# Substitutions in a minibinder against a fructose PTS IIA component

The starting design was a helical minibinder of 65 residues, modelled with its first and third helices against the PTS system fructose IIA component of Abiotrophia. The target sequence used may represent only one domain of that protein.

Target sequence: MKVLVTGHGGFALGMAAASRMIVGDQELIDWLPFEEGTNLSDYQAQIAARVERHGEEGLLILTDFKGGTPFNVSMLLSQGHPQVAVLAGTNLAMILEAIDQAPTASSVTDLADHLVVIGRQGLLKGVLQARN

Starting design: SEEEEEEEEEQRKEVIKILMDAYIEGKENGTNMLEGALEKIKNAGYSPKVIAFAEERAELLSEDV

The two are predicted to dock like this:
């Protein structure tokens, strides 16, 4: 199973840098920038190529937010590929969990659902524990 | 049939390309070109299943930010 991370500006490469600090170098995640000035036809072709290459073995596309170009292009190109799933609202917890779980995952749908749970659990307000 | 499924899959590929081109052009021009693209699809003689497929995808893209 393959994992692609893509999003606006420094999203993909910033997440790559953060991931390297935490878990070291790895080759599991495909990082695809979508920066200002990106040619949209080239961008869609890059997503399409990954869907073609990996769409039967399993491809999980992690995008920055719902309704952005990375999400919309990925959703449209995933149609007709039951082993391709697209998530939005990706945070670092989801990416770290994907690095850990993707090598042994057998279902893209199950991993995608799991990552949604992990991402929601990683969203919290920090609180100080009182001593009494 | 397999022949019917292959024809509908080819039609879905064509529809995806039409919608993608409209989406990209709309983003570049700051306009919404999906309604016009959907009208072309509805008038192009695709099967009812393929037209429904196109409508669902156009609705997804209309939530664009």
């Amino acid at each position: 199973m393959k994992v692609l991370v893509t999003g606006h500006g420094g999203f993909a490469l910033g997440m790559a840098a953060a991931s390297r600090m935490i878990v070291g170098d790895q080759e599991l995640i495909d990082w695809l920038p979508f920066e200002e000035g990106t040619n949209l036809s080239d961008y869609q072709a890059q997503i399409a190529a990954r869907v073609e290459r990996h769409g039967e073995e399993g491809l999980l596309i992690l995008t920055d937010f719902k309704g952005g170009t990375p999400f919309n292009v990925s959703m449209l190109l995933s149609q007709g590929h039951p082993q391709v799933a697209v998530l939005a609202g990706t945070n670092l917890a989801m990416i770290l969990e994907a690095i850990d779980q993707a090598p042994t995952a057998s279902s893209v749908t199950d991993l995608a659902d799991h990552l949604v749970v992990i991402g929601r659990q990683g969203l919290l307000k920090g609180v100080l524990q009182a001593r009494n | 049939s397999e022949e019917e499924e292959e024809e509908e899959e080819e039609q879905r590929k064509e529809v995806i390309k039409i919608l993608m081109d409209a989406y990209i052009e709309g983003k570049e021009n700051g306009t919404n070109m999906l309604e016009g693209a959907l009208e072309k699809i509805k008038n192009a003689g695709y099967s009812p299943k393929v037209i429904a497929f196109a409508e669902e995808r156009a609705e997804l893209l209309s939530e664009d930010v």

All structures and binding outcomes described here were computed, and none was measured.

Along binder helix 1, Ile16, Met20, Ile24 and Lys27 covered a surface formed by target Leu40, Gln44, Val73, Leu76, Leu77 and Gln79. Binder Tyr23 lay against target Thr69, Asn72 and Val73, hydrogen bonding to the asparagine. From helix 3, binder Phe53, Arg57, Leu60 and Leu61 met the target helix between Asn72 and Gln79, and binder Glu63 formed a salt bridge with target Lys66. In the binder's tail, Asp64 hydrogen bonded to target Asn72, while Val65 made a backbone hydrogen bond with target Gly67.

## Round 1: p.Asp64Ser

With p.Asp64Ser, binding was expected to decrease relative to the starting design. In the binder's tail, serine rested against target Gly67 but lacked the aspartate's hydrogen bond to target Asn72, and binder Val65 stopped packing against target Gly67. The shorter side chain probably could not reach the asparagine and so held the tail less well. The substitution was discarded.

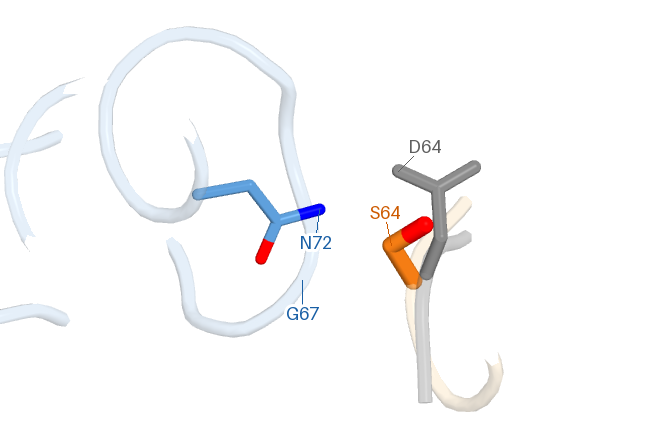
Binder p.Asp64Ser, with the old side chain in gray, the new one in orange, and target Gly67 and Asn72 in blue. In every panel, a dashed line is a polar contact in that particular model; only those that persist from model to model count as bonds in the text.

## Round 2: p.Tyr23Val

Following p.Tyr23Val, the binder was predicted to bind far less tightly than the starting design. The tyrosine in helix 1 had combined packing against target Thr69, Asn72 and Val73 with a hydrogen bond to that asparagine. The variant could not be placed reliably on the target and was set aside. Valine has neither a broad ring nor a hydroxyl group, so it presumably filled neither role.

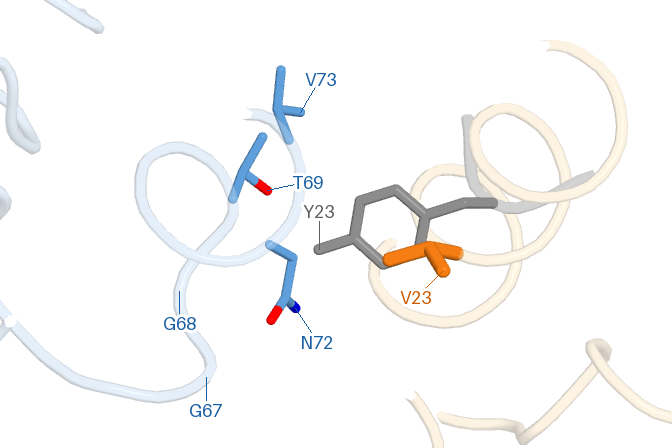
Binder p.Tyr23Val beside target Thr69, Asn72 and Val73.

## Round 3: p.Tyr23Arg/p.Leu60Phe/p.Leu61Met

According to the prediction, p.Tyr23Arg/p.Leu60Phe/p.Leu61Met probably impaired binding severely, and the starting design was retained. In binder helix 3, Leu60 had contacted target Met75, and Leu61 had contacted target Asn72. No dependable arrangement emerged for the variant. Removal of binder Tyr23 may have been sufficient, since flexible, charged arginine is a poor copy of an aromatic ring, but the three effects could not be separated.

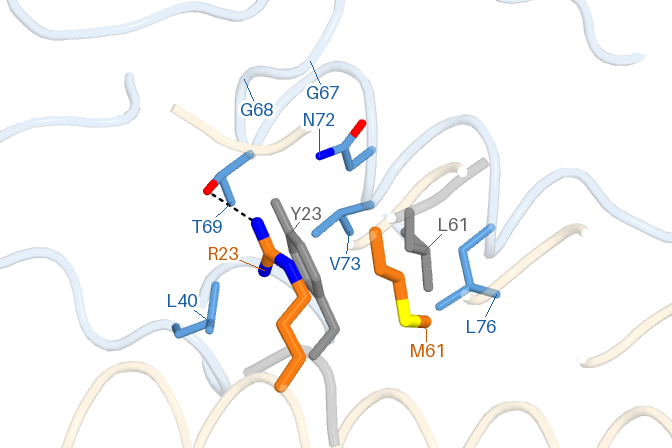
Binder p.Tyr23Arg/p.Leu61Met with target Thr69, Asn72, Val73 and Leu76.

## Round 4: p.Leu60Met

As a result of p.Leu60Met, a large gain in affinity over the starting design was predicted. Leucine in helix 3 had touched only target Met75, whereas methionine also reached target Leu76. Elsewhere, binder Glu28 came into contact with target Leu40. Being longer, unbranched and flexible, methionine plausibly conformed better to this hydrophobic stretch of the target helix. The variant became the best design so far.

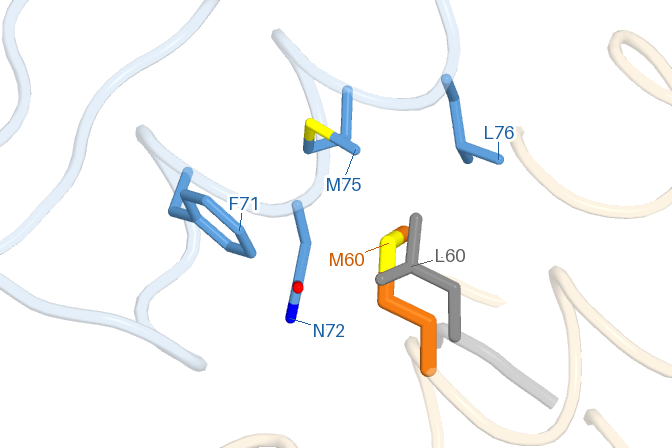
Binder p.Leu60Met near target Phe71, Asn72, Met75 and Leu76.

## Round 5: p.Ile24Leu

Once p.Ile24Leu was introduced, binding was expected to stay level with the best design so far. Both isomers packed from helix 1 against target Leu40 and Gln44, suggesting that the position of the branch mattered little. Binder Tyr23 lost contact with target Val73, and binder Lys27 with target Leu40, at no evident cost. The substitution was not carried forward.

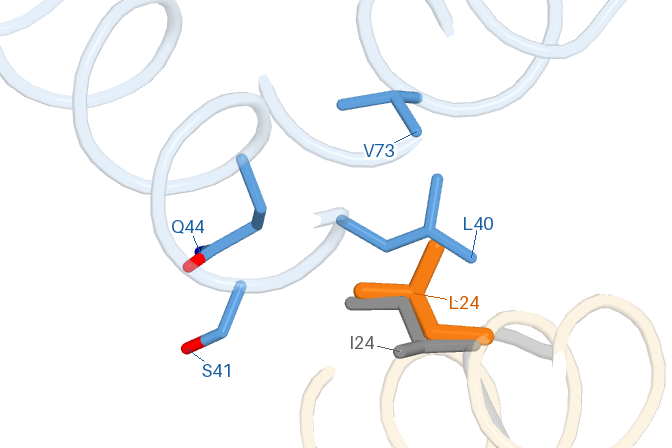
Binder p.Ile24Leu with target Leu40, Ser41, Gln44 and Val73.

## Round 6: p.Ile16Leu/p.Tyr23Thr/p.Asp64Leu

After p.Ile16Leu/p.Tyr23Thr/p.Asp64Leu, the binder was predicted to hold the target far less tightly than the best design so far. Binder Ile16 had lain against target Leu76 and Gln79, while binder Tyr23 and Asp64 had both hydrogen bonded to target Asn72, the tyrosine now also bonding to target Thr69. The variant's position was uncertain, and it was dropped. Losing these polar partners was a likely cause, although no substitution was isolated.

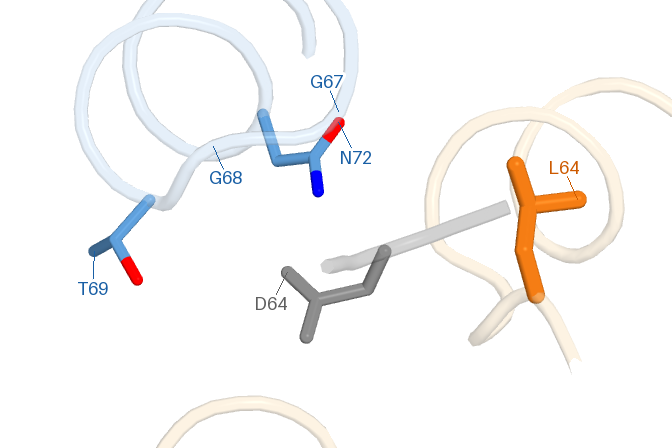
Binder p.Asp64Leu, laid onto the earlier design's pose, near target Gly67, Thr69 and Asn72.

## Round 7: p.Ile16Val

In the model, p.Ile16Val probably made no difference to binding relative to the best design so far. Valine preserved the contacts from helix 1 to target Leu76 and Gln79. It shares isoleucine's branching near the backbone, and the carbon it lacks appeared dispensable here. Isoleucine was retained.

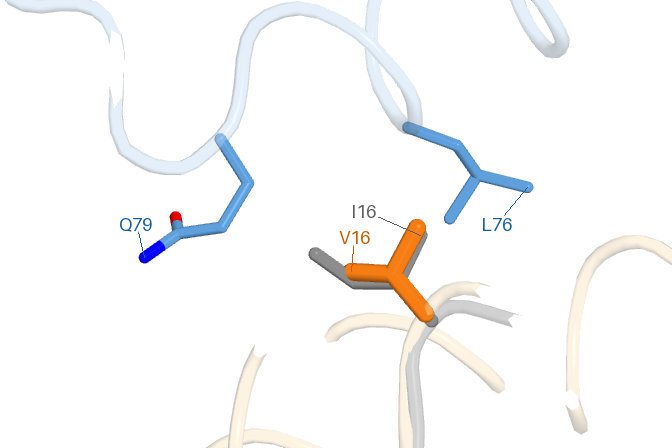
Binder p.Ile16Val beside target Leu76 and Gln79.

## Round 8: p.Leu19Ala/p.Tyr23Ser/p.Asp64Leu

Through p.Leu19Ala/p.Tyr23Ser/p.Asp64Leu, much predicted affinity was lost relative to the best design so far, which stood unchanged. Binder Leu19 in helix 1 had made no persistent target contact, but binder Tyr23 and Asp64 had both engaged target Asn72. No trustworthy complex was obtained. Serine lacks tyrosine's reach and a leucine side chain cannot hydrogen bond, which may explain the loss, though a contribution from the alanine could not be excluded.

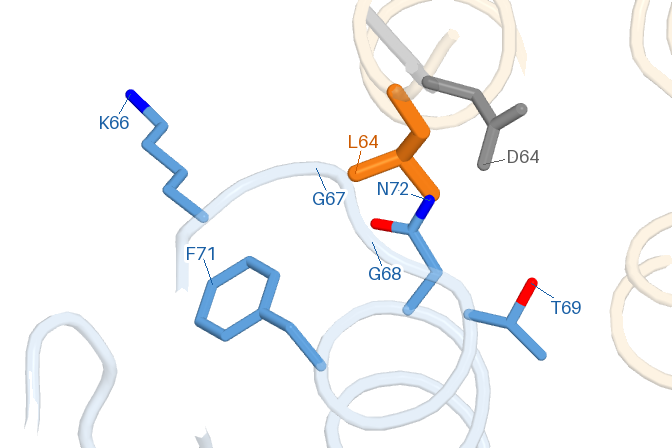
Binder p.Asp64Leu, superimposed on the earlier design's pose, with target Lys66, Gly67 and Asn72.

## Round 9: p.Val65Thr

With p.Val65Thr in place, binding was expected to fall below that of the best design so far. The binder's last residue still touched target Phe65, but lost its packing and backbone hydrogen bond with target Gly67. The bond from binder Asp64 to target Asn72 also disappeared. Exchanging a methyl for a hydroxyl apparently shifted the tail, suggesting that even a backbone bond can depend on the side chain. Valine was kept.

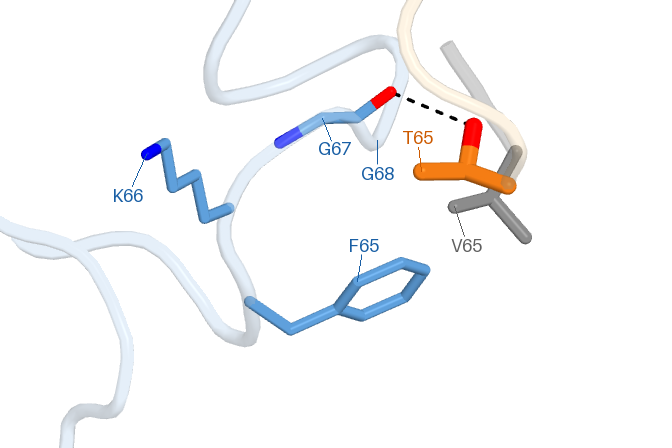
Binder p.Val65Thr alongside target Phe65, Lys66, Gly67 and Gly68.

## Round 10: p.Met20Val/p.Tyr23Leu/p.Arg57Tyr

Following p.Met20Val/p.Tyr23Leu/p.Arg57Tyr, modelled binding was far weaker than for the best design so far. Binder Met20 had spanned target Gln44, Val73, Leu76 and Leu77, and binder Arg57 had touched target Leu76 and hydrogen bonded to target Gln79. The variant found no convincing position and was abandoned. Valine's short reach and the renewed loss of binder Tyr23 were both plausible causes, but their shares remained unknown.

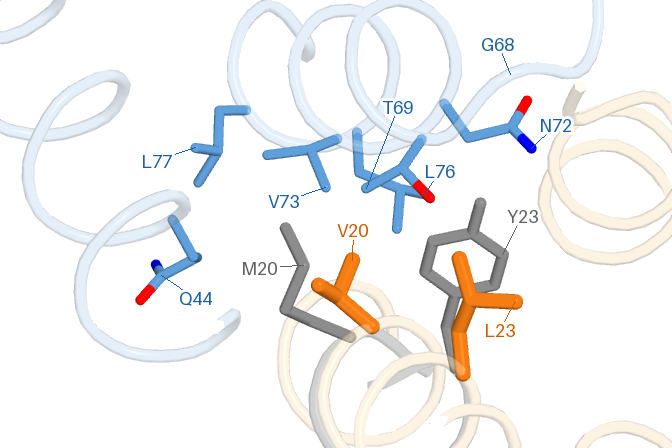
Binder p.Met20Val/p.Tyr23Leu, laid onto the earlier design's pose, with target Gln44, Asn72, Val73 and Leu76.

## Round 11: p.Phe53Asp

As computed, p.Phe53Asp probably impaired binding relative to the best design so far. The ring in helix 3 had rested on target Gln79, which aspartate only grazed. Binder Arg12 and Arg57 gained packing against target Gln79, and binder Leu19 against target Leu76, but binder Glu28 and Met60 parted from target Leu40 and Leu76, respectively. This rearrangement seemingly could not compensate for replacing a broad nonpolar surface with a small charged group. The variant was discarded.

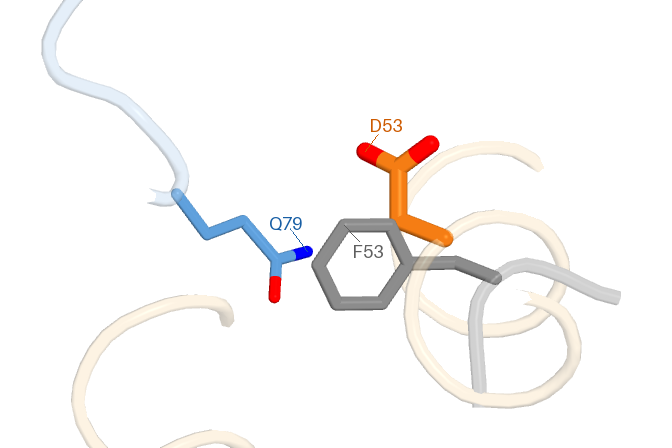
Binder p.Phe53Asp next to target Gln79.

## Round 12: p.Glu9Ala/p.Arg12Lys/p.Arg57Leu

As a result of p.Glu9Ala/p.Arg12Lys/p.Arg57Leu, predicted affinity was gained over the best design so far. Binder positions 9 and 12 in helix 1 had no lasting target contact before or after. In helix 3, Leu57 packed against target Leu76 and Gln79, giving up arginine's hydrogen bond to the latter, while binder Met60 exchanged target Leu76 for Phe71. A compact nonpolar residue may have suited this surface better, although the leucine was not tested alone. All three substitutions were carried forward with p.Leu60Met.

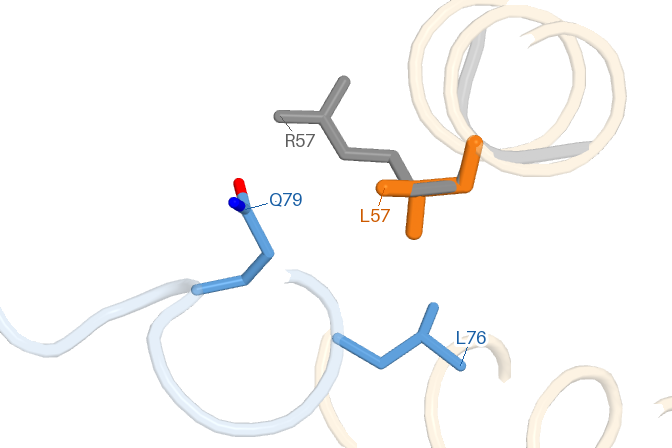
Binder p.Arg57Leu beside target Leu76 and Gln79.

## Round 13: p.Ile16Phe/p.Lys27Phe/p.Asp64Glu

Once p.Ile16Phe/p.Lys27Phe/p.Asp64Glu was applied, binding was expected to drop far below that of the best design so far. Binder Ile16 had contacted target Leu76 and Gln79, binder Lys27 had met target Leu40, and binder Asp64 had bonded to target Asn72. The variant could not be positioned with confidence and was not kept. The rings may have crowded the face of helix 1, or the longer glutamate may have misplaced its carboxylate.

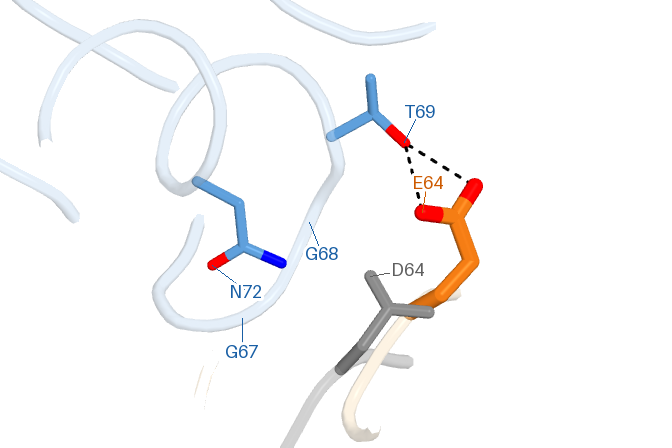
Binder p.Asp64Glu near target Gly67, Gly68, Thr69 and Asn72.

## Round 14: p.Leu61Phe

Following p.Leu61Phe, the binder was predicted to bind much less tightly than the best design so far. Phenylalanine in helix 3 touched target Asn72 and Leu76 just as leucine had, so the contacts did not explain the result. A larger, rigid ring may have fitted poorly beside the hydrogen bonds around target Asn72. Leucine was retained.

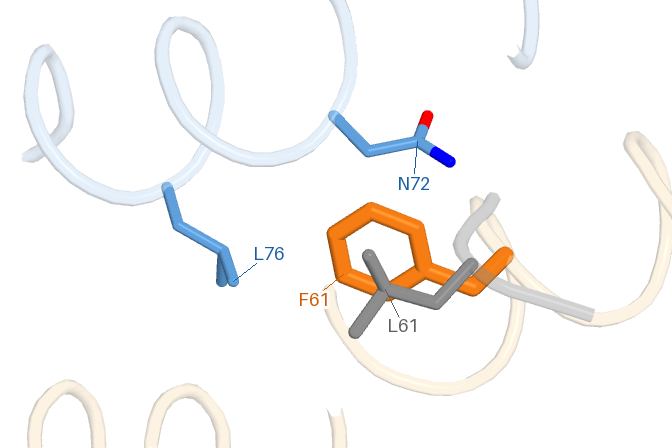
Binder p.Leu61Phe with target Asn72 and Leu76.

## Round 15: p.Ile16Val/p.Ile24Leu/p.Tyr46Phe

The combination p.Ile16Val/p.Ile24Leu/p.Tyr46Phe probably left modelled binding level with the best design so far. Binder Val16 still met target Leu76 and Gln79, and binder Leu24 still met target Leu40 and Gln44, although binder Lys27 again parted from target Leu40. Position 46, in a binder loop, had no regular target contact with either ring. The result echoed the tolerance seen in rounds 5 and 7, and none of these substitutions was adopted.

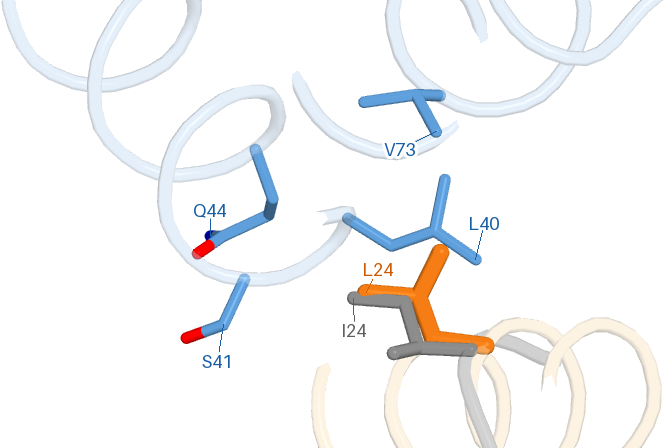
Binder p.Ile24Leu beside target Leu40, Ser41, Gln44 and Val73.

## Round 16: p.Met20Arg/p.Lys27Ile/p.Glu28Lys

With p.Met20Arg/p.Lys27Ile/p.Glu28Lys, a large loss of affinity was computed against the best design so far. In binder helix 1, Met20 had covered target Gln44, Val73, Leu76 and Leu77, Lys27 had touched target Leu40, and Glu28 had only brushed target Leu40 and Ser41. The variant had no well-defined placement and was dropped. Burying arginine's charge among hydrophobic residues seemed the likeliest cause, but was not examined separately.

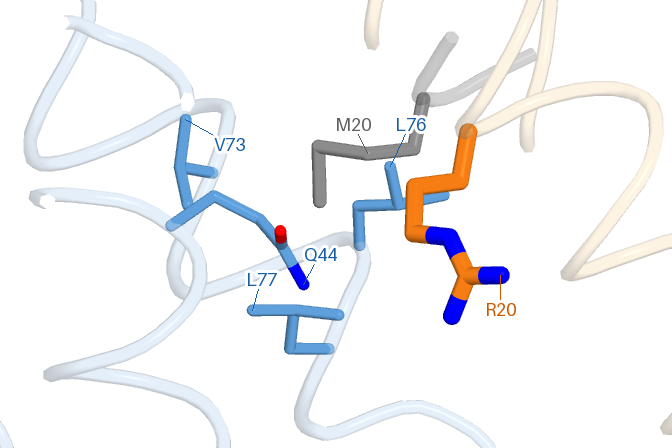
Binder p.Met20Arg with target Gln44, Val73, Leu76 and Leu77.

## Round 17: p.Ala52Glu

For p.Ala52Glu, binding was expected to remain level with the best design so far. Neither residue at this helix 3 position made sustained contact with the target, so the added charge was presumably accommodated away from the interface. Alanine was kept.

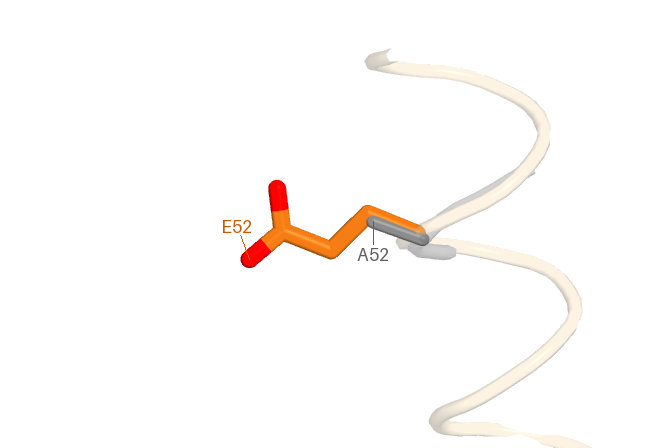
Binder p.Ala52Glu, with no target residue close enough to be drawn.

## Round 18: p.Ile24Trp/p.Leu61Arg/p.Val65Asn

After p.Ile24Trp/p.Leu61Arg/p.Val65Asn, the binder was predicted to bind far less tightly than the best design so far. Binder Ile24 had packed against target Leu40 and Gln44, binder Leu61 against target Asn72 and Leu76, and binder Val65 against target Phe65. No reliable binding mode emerged, and the variant was discarded. Bulk, charge and polarity had each entered an aliphatic site, and any of them could have been responsible.

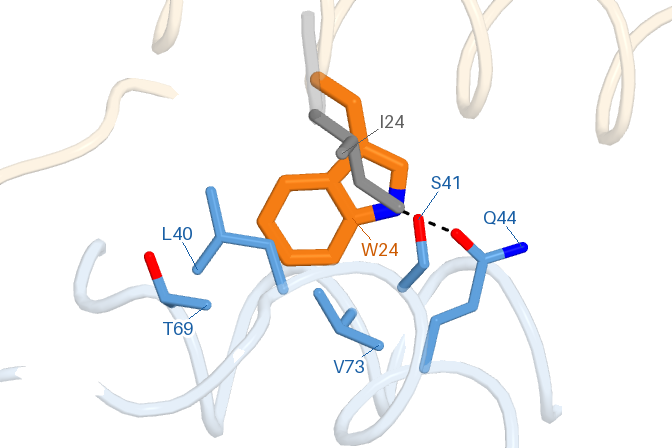
Binder p.Ile24Trp near target Leu40, Gln44, Thr69 and Val73.

## The final design and the preferences of the target

The best design overall came from round 12 and carried p.Glu9Ala/p.Arg12Lys/p.Arg57Leu/p.Leu60Met. It was predicted to bind far better than the starting design, and its interface was modelled with confidence.

Final design: SEEEEEEEAEQKKEVIKILMDAYIEGKENGTNMLEGALEKIKNAGYSPKVIAFAEELAEMLSEDV

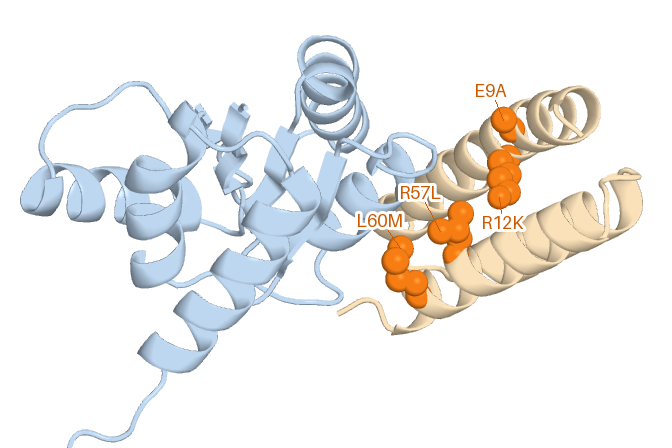
The whole final complex, with the target in pale blue, the binder in pale orange, and side chains that differ from the start as orange spheres.

The predictions favored a binder that satisfied target Asn72 with hydrogen bonds from Tyr23 and Asp64, with the tyrosine also engaging target Thr69. Every variant lacking either residue fared worse, though most carried other substitutions. At the neighbouring target loop, the favored design kept binder Val65 against target Phe65 and bonded to the backbone of target Gly67. The salt bridge from binder Glu63 to target Lys66 persisted but was never tested.

Around this polar centre, the predictions favored nonpolar side chains of suitable shape. These were methionine at binder position 60, the only improvement traced to a single substitution, along with Met20, Phe53, Leu61 and, on the evidence of a combined change, Leu57. Binder positions 16 and 24 tolerated similar aliphatic residues. The predictions argued against removing the ring at binder position 23, shortening Asp64, making Val65 polar, placing an acid at 53 or an aromatic ring at 61, and, less certainly, burying a charge at 20.